# A minibinder against an AsnC/Lrp ligand binding domain protein

The target was the transcription regulator AsnC/Lrp ligand binding domain-containing protein from Candidatus Verstraetearchaeota.

Target sequence: MVQVLVLINAEKVSVLDIVSKLEKMPEVLDVFPTFGRFDVVAFFNAESRESVKDLVRRIAALDGVLKTETLVEL

Starting binder sequence: SLKQVVARIARFLLRNGPNLEVDPSDGREDSPEQFVVDAAEQILELLFGPVSFDSVDEAQDALRSFLDDVDQ

The predicted pose of the binder on its target:
């Protein structure tokens, strides 16, 4: 298992929907809406560093997500 | 709380700083060190207002100082 931090910029009207969808993902640890330079901050446990790409792709595909910045524990 | 959220991010950045992997699919061209500096500035701004760091070492020192205060 590896921890992943994803910092998300999103359309402001979509933030709560994005949070709700992230909270339902099996990898999720915590999700927080923020109101600064990032709109949503999320922590995940991924099975491996190899699976992080699929995790990020699923997050980026959510309606209203504009950009993600992803940090992976090595 | 916001302070605790920032603290979790700070711990993540410090624990994984030199070993962090930035996902290039985000379109970033910055070095991992510059990413840590930028992330530290962004998260500490949430609590303390605008802040800037000249190096990764300075950013990490600020994160450590913040975490010491949280632990008090």
């Amino acid at each position: 298992m590896v921890q992943v931090l994803v910092l998300i910029n999103a359309e402001k009207v979509s933030v709560l929907d994005i949070v709700s969808k992230l909270e339902k993902m099996p990898e999720v640890l915590d999700v927080f809406p923020t109101f600064g330079r990032f709109d949503v901050v999320a922590f995940f446990n991924a099975e491996s560093r190899e699976s992080v790409k699929d995790l990020v792709r699923r997050i980026a595909a959510l309606d209203g997500v504009l950009k993600t910045e992803t940090l992976v524990e090595l | 709380s916001l302070k605790q959220v920032v603290a979790r991010i700070a711990r993540f950045l410090l624990r994984n700083g030199p070993n962090l992997e930035v996902d290039p699919s985000d379109g970033r061209e910055d070095s991992p060190e510059q990413f840590v500096v930028d992330a530290a500035e962004q998260i500490l701004e949430l609590l303390f207002g605008p802040v800037s760091f000249d190096s990764v070492d300075e950013a990490q020192d600020a994160l450590r100082s913040f975490l010491d205060d949280v632990d008090q």

Every structure and every change in binding described here was predicted by computation, and none was measured.

## Step 1: V5A

V5A, in the binder's first helix, was predicted to stabilize the complex greatly relative to the starting design. Valine had rested against target F32, whereas alanine lay against both F32 and D30. Elsewhere, binder L2, E21 and D23 gained packing with target F32, L74 and T70, respectively, while binder R8, I9 and Q42 lost theirs with target F43, V41 and R37. Such scattered changes suggest that removing the branched side chain let the whole binder settle differently. This variant became the incumbent.

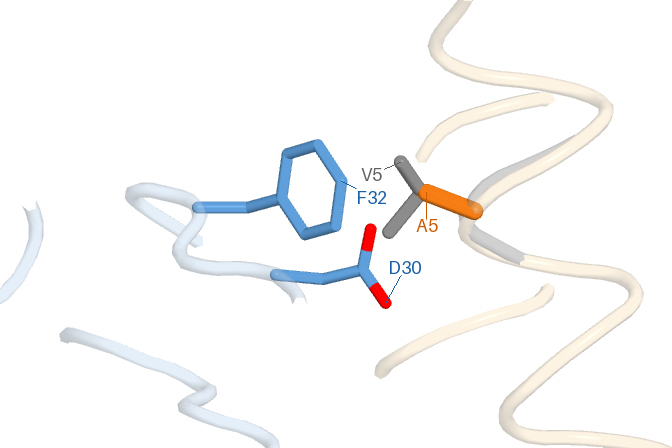
V5A beside target D30 and F32, with the old binder laid onto the new pose, the old side chain in gray, the new one in orange and target residues in blue. Throughout, dashed lines are the polar contacts of just the one model drawn; the text goes by what most predictions agree on, which may be fewer bonds.

## Step 2: A39Y

With A39Y in the second helix, predicted affinity decreased sharply. Alanine had only grazed target L5 and L7. Tyrosine reached target L7 and F38, but the packing that binder L2, A5 and D23 had gained in the previous step disappeared. The large ring probably made room for itself by shifting the binder, so the apparent space beside A39 may have been too shallow for it. The mutation was dropped.

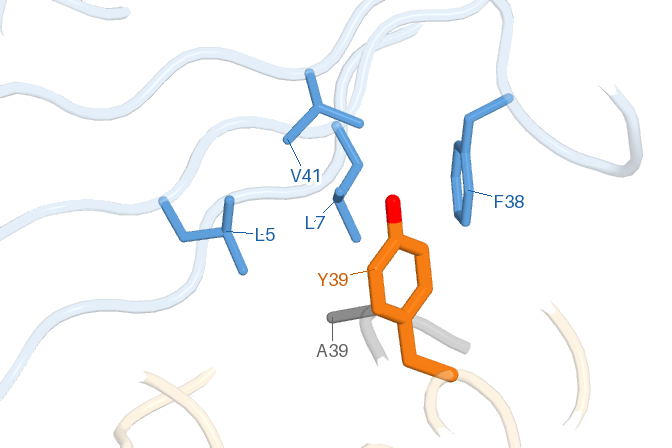
A39Y with target L5, L7, F38 and V41.

## Step 3: E41D

E41D, also in the second helix, left predicted affinity essentially unchanged. Neither acidic side chain held a lasting contact with the target, which may be why length mattered little. Binder D26 stopped packing against target T68 and E69, and binder E45 against target F35, at no evident cost. The incumbent kept E41.

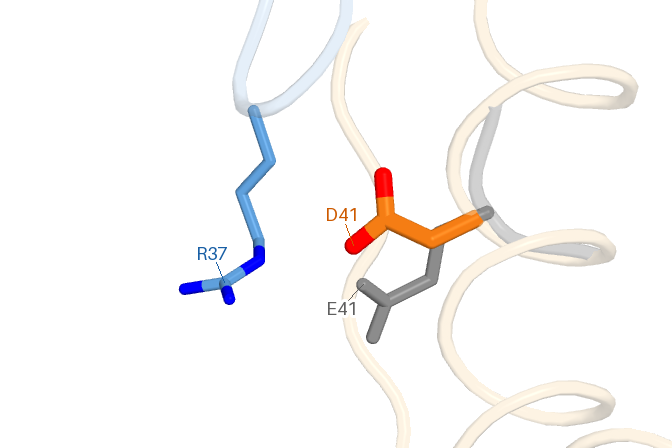
E41D with target R37.

## Step 4: R15S and Q42F

R15S in the first helix and Q42F in the second were together predicted to leave the complex about as stable as before. Serine gave up the arginine's hydrogen bond to target Q3. Phenylalanine lost the glutamine's hydrogen bond to the backbone of target F35, but kept contact with target F38 and added L7, T34 and V41. The new packing may have offset the lost bonds, or each mutation may have mattered little. Neither was carried forward.

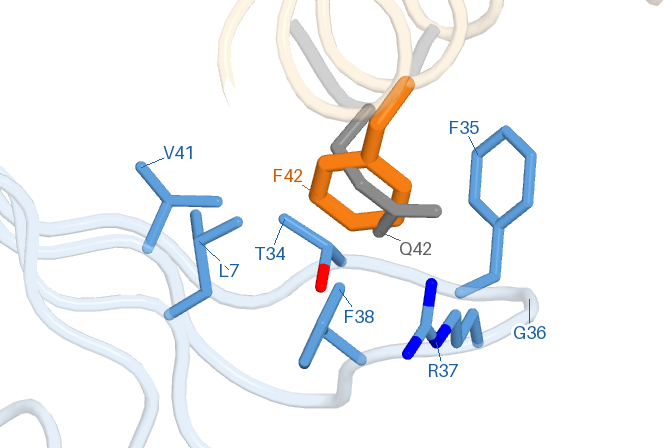
Q42F among target L7, T34, F35, F38 and V41.

## Step 5: F12I

F12I, in the first helix, was predicted to destabilize the complex severely. The phenylalanine had spread across target Q3, L5, F43 and L71. With isoleucine, the binder could not be placed reliably, so there were no new contacts to interpret. A shorter, branched side chain presumably could not cover these strand residues as a flat ring did, despite being hydrophobic. F12 stayed.

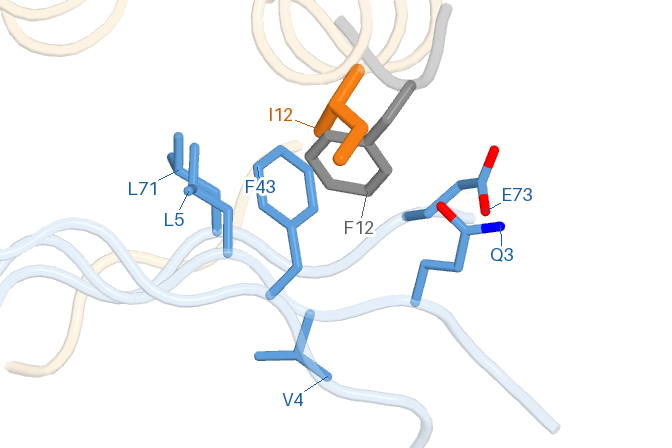
F12I with target Q3, L5, F43, L71 and E73.

## Step 6: A5T

Predicted affinity decreased when A5T was made in the first helix. Threonine preserved the alanine's packing against target D30 and F32 and even added a hydrogen bond to D30. However, binder Q42 and E45 lost their packing with target F38 and F35. Threonine branches close to the backbone, as the original valine did, and the two results suggest that a small side chain mattered more here than an extra polar bond. Alanine was retained.

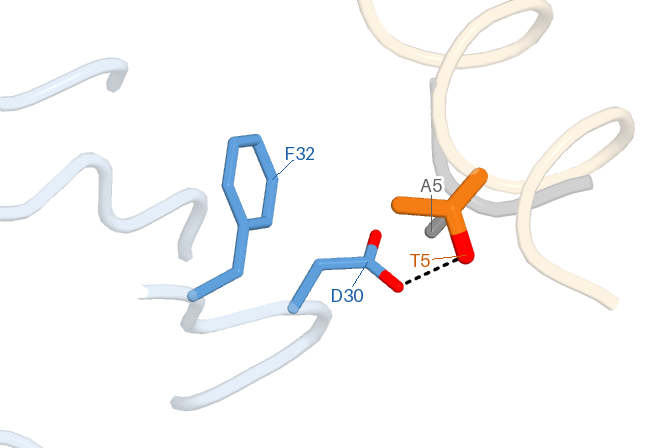
A5T beside target D30 and F32.

## Step 7: L46A

L46A, in the second helix, increased predicted affinity. Alanine touched the same target residues as leucine, F32 and T34. Binder V6 now met target F32, and binder I43 met target V41. Binder Q42 traded its hydrogen bond to the backbone of target F35 for one from its own backbone to target T34, while binder D26 lost packing with target T68. Less bulk probably allowed both helices to fit more snugly. L46A joined V5A in the incumbent.

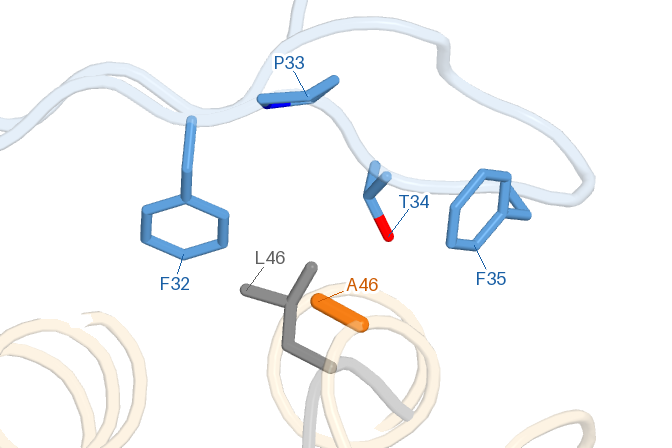
L46A against target F32, P33, T34 and F35.

## Step 8: N19R and I43Y

Combining N19R, in the loop after the first helix, with I43Y in the second helix caused a large decrease in predicted affinity. Arginine still lay against target L74, but the backbone hydrogen bond between that residue and binder N19 was gone. Tyrosine kept the isoleucine's contact with target V41 and exchanged F32 for T34.

Binder L2 and V6 also left target F32, although binder R8, I9 and F12 gained packing. The tyrosine may have pushed the start of the first helix away, but its effect could not be separated from that of N19R. Both were discarded.

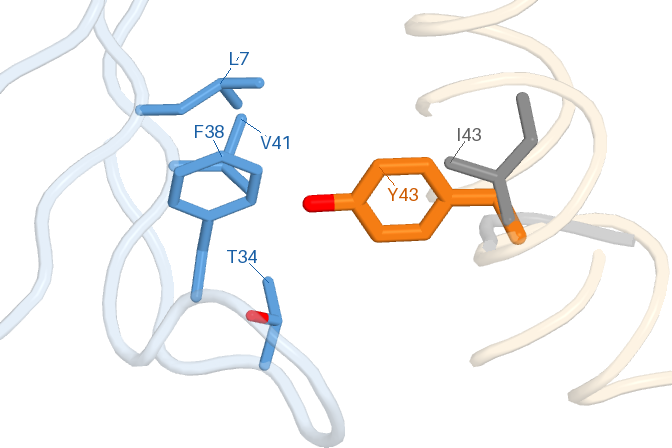
I43Y with target L7, T34, F38 and V41, the old binder superimposed on the new pose.

## Step 9: R8L and E45D

R8L in the first helix, paired with E45D in the second, was predicted to destabilize the complex. Leucine replaced the arginine's salt bridge to target D30 with nonpolar contact to target F43. The shorter aspartate hardly reached target F35, against which glutamate had rested. Either loss could have accounted for the result, and the incumbent kept both original residues.

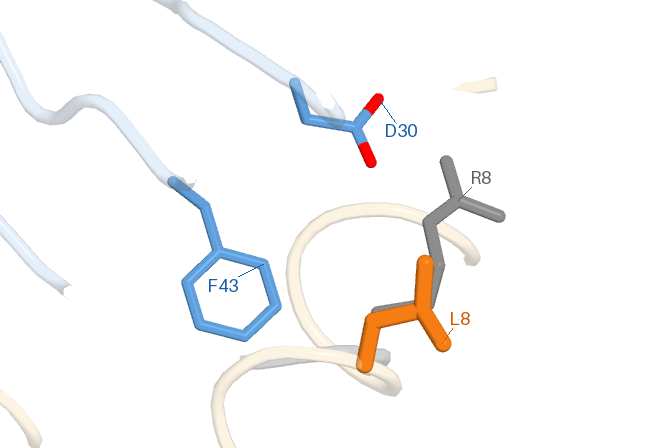
R8L with target D30 and F43.

## Step 10: N19H and A39Q

The loop mutation N19H and the second-helix mutation A39Q together decreased predicted affinity steeply. In the incumbent, N19 had made a backbone hydrogen bond with target L74, and A39 had sat at the edge of contact with target L5 and L7. The variant yielded no trustworthy bound arrangement. Crowding at binder position 39 would agree with A39Y, but N19H could also have contributed. Neither mutation was kept.

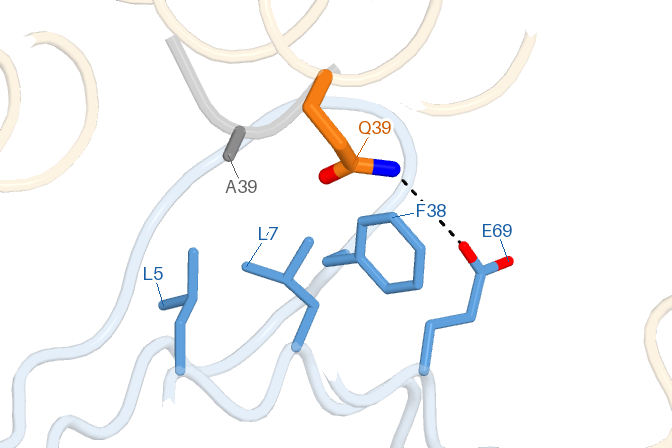
A39Q with target L5, L7, F38 and E69.

## Step 11: F35A

F35A, in the binder's second helix, was predicted to stabilize the complex. The ring had contacted target L7, E69, T70 and L71, whereas alanine touched only L71. Lost packing does not explain a gain, though the ring may have been an awkward fit. Binder R28 also ceased to lie near target K67, which may have eased repulsion between two positive charges. The incumbent now carried V5A, F35A and L46A.

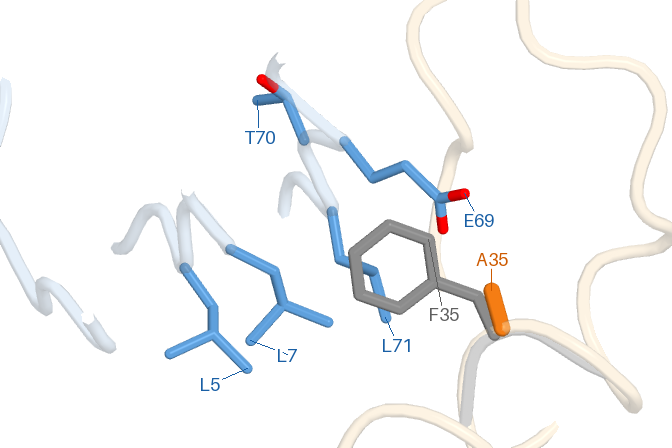
Binder F35A with target L5, L7, E69, T70 and L71.

## Step 12: R8E

The charge reversal R8E, in the first helix, decreased predicted affinity. Arginine had formed a salt bridge with target D30, while glutamate merely brushed target F43, and no other contacts changed. An acid cannot replace a positive partner for aspartate. This single mutation supported the idea that losing the same bridge had contributed to the outcome with R8L and E45D. R8 remained.

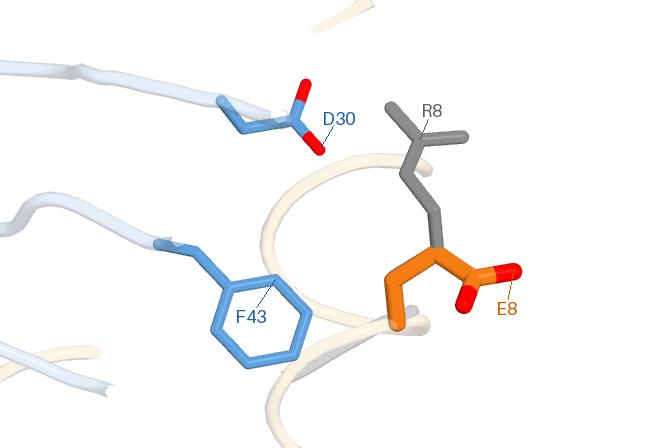
R8E with target D30 and F43.

## Step 13: L20F and D30V

L20F in the binder's strand and D30V in the following loop produced a large increase in predicted affinity. Phenylalanine lay against target L71 and E73, as leucine had, perhaps covering them more fully. Binder D30 had placed a negative charge near target E69, and valine removed that charge while scarcely touching the target. A salt bridge also appeared between binder E41 and target R37.

Better packing and reduced repulsion were both plausible causes, but neither mutation was tested alone. Both entered the incumbent.

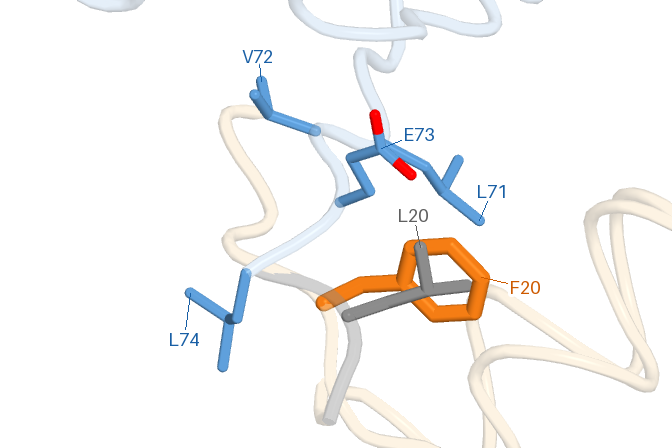
L20F beside target L71, V72, E73 and L74.

## Step 14: V36T

V36T, in the second helix, made no appreciable difference to predicted affinity. Valine and threonine have similar shapes, and each made only glancing contact with target L71, so the added hydroxyl probably had little to disturb. Binder F20 lost its packing with target E73 without an apparent penalty. The incumbent was unchanged.

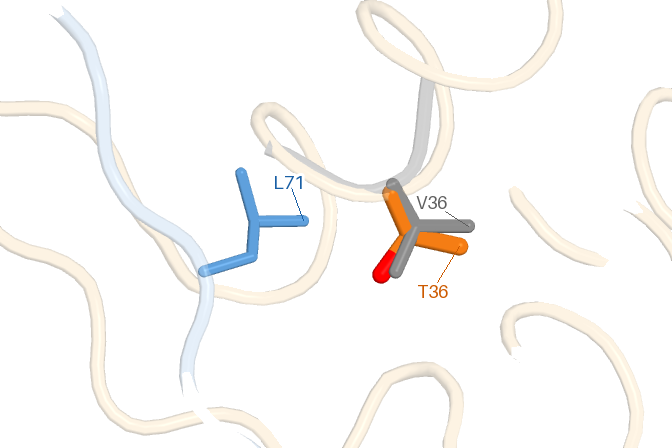
V36T near target L71.

## Step 15: D23T

With D23T in the binder's strand, predicted affinity held steady. Both aspartate and threonine formed a backbone-to-backbone hydrogen bond with target T70. Pairing between strands uses main-chain atoms, which likely explains why the side chain's charge and shape could change. The mutation was not adopted.

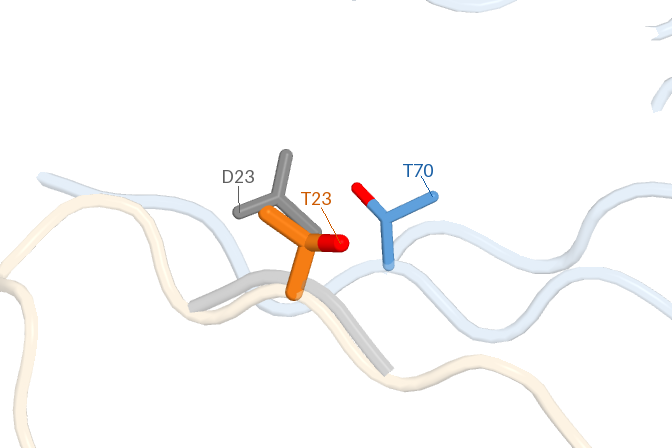
D23T alongside target T70.

## Step 16: I9G and F12V

I9G and F12V, both in the first helix, were predicted to destabilize the complex substantially. I9 had contacted target L5, F32 and F43, and F12 had covered target Q3, L5, F43 and E73. Glycine retained only a faint contact with target F43, and valine one with target Q3. New contacts from binder R8 to target L29 and D30, and from binder N16 to target E73, did not compensate.

The loss of hydrophobic packing was the likely cause, and glycine may also have loosened the helix. The result agreed with F12I but did not isolate the role of I9. The pair was rejected.

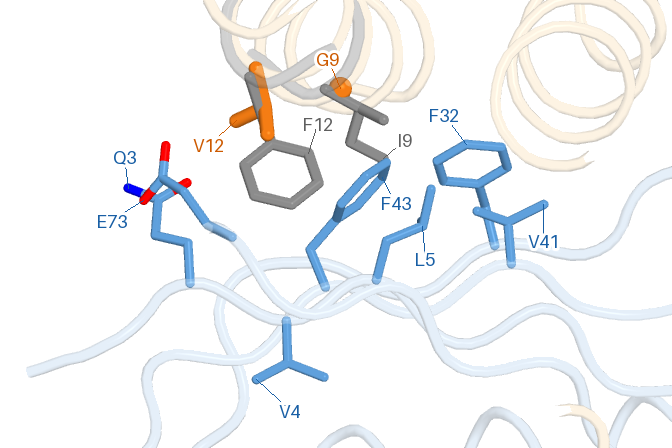
F12V and I9G with target Q3, L5, F32, F43 and E73.

## Step 17: D23S

D23S, in the strand, was predicted neither to stabilize nor to destabilize the complex noticeably. Serine maintained the main-chain hydrogen bond to target T70, just as aspartate and threonine had. This reinforced the inference that the position contributed mainly through its backbone. D23 stayed in the incumbent.

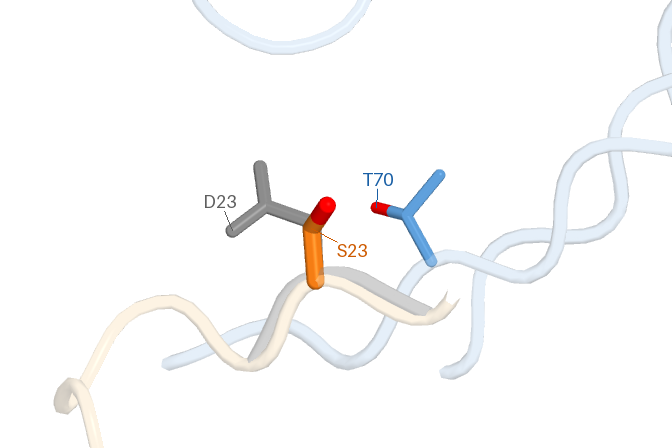
D23S alongside target T70.

## Step 18: D38Y

After D38Y in the second helix, predicted affinity was about the same as the incumbent's. Aspartate had formed a salt bridge with target R37 while lying near the like charge of target E69. Tyrosine removed both interactions and leaned against R37, as binder Q42 now did too, and the bridge from binder E41 to that arginine was lost. New packing and less repulsion may have balanced the missing salt bridges. D38Y was not carried forward.

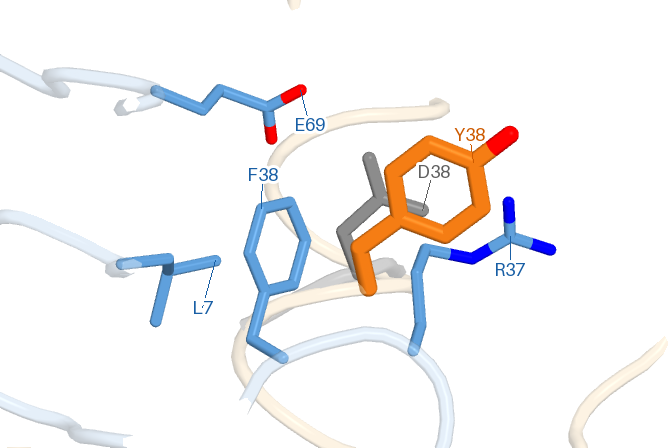
D38Y with target L7, R37, F38 and E69.

## The design with V5A, L20F, D30V, F35A and L46A

The incumbent from step 13 was the best design overall, with a predicted affinity far above that of the starting binder and a confidently modelled interface.

Final binder sequence: SLKQAVARIARFLLRNGPNFEVDPSDGREVSPEQAVVDAAEQILEALFGPVSFDSVDEAQDALRSFLDDVDQ

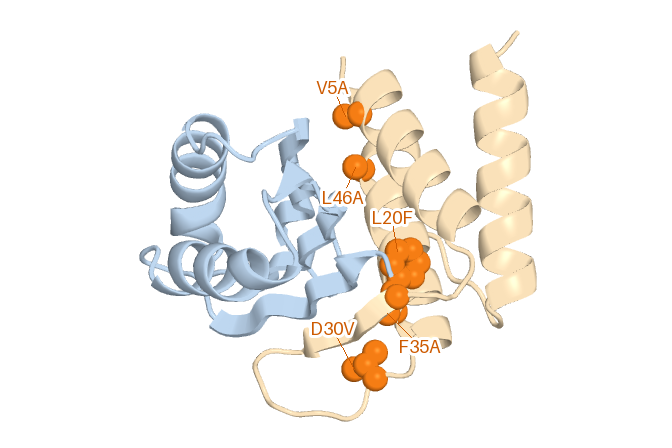
The whole final complex, with the target in pale blue, the binder in pale orange and side chains that differ from the start as orange spheres.

## What the predictions favored for this target

The predictions favored hydrophobic coverage of the target's strands around L5, F32, F43 and L71. An aromatic ring at binder position 12 had the clearest support, with I9 packing beside it. Binder L2, V6 and I43 gathered around target F32, and binder F20 covered target L71 and E73. Alanine was preferred at binder positions 5, 35, 39 and 46, even where a larger residue touched more of the target.

Among polar interactions, the predictions favored a positive side chain at binder position 8, opposite target D30. Binder E21, D23 and S25 made backbone hydrogen bonds with target V72, T70 and T68, and position 23 accepted serine or threonine equally well. Binder E21, D26 and R28 formed salt bridges with target R49, K67 and E69, though those positions were never varied. A neutral residue at binder position 30, near target E69, was favored in combination with F20.

The binder changes to avoid, by these predictions, were branching at position 5, an acid at position 8, a smaller aliphatic residue in place of F12, and bulk at positions 35, 39 and 46. Replacing I9, N19 or I43 also warranted caution, although each was disfavored only as part of a pair.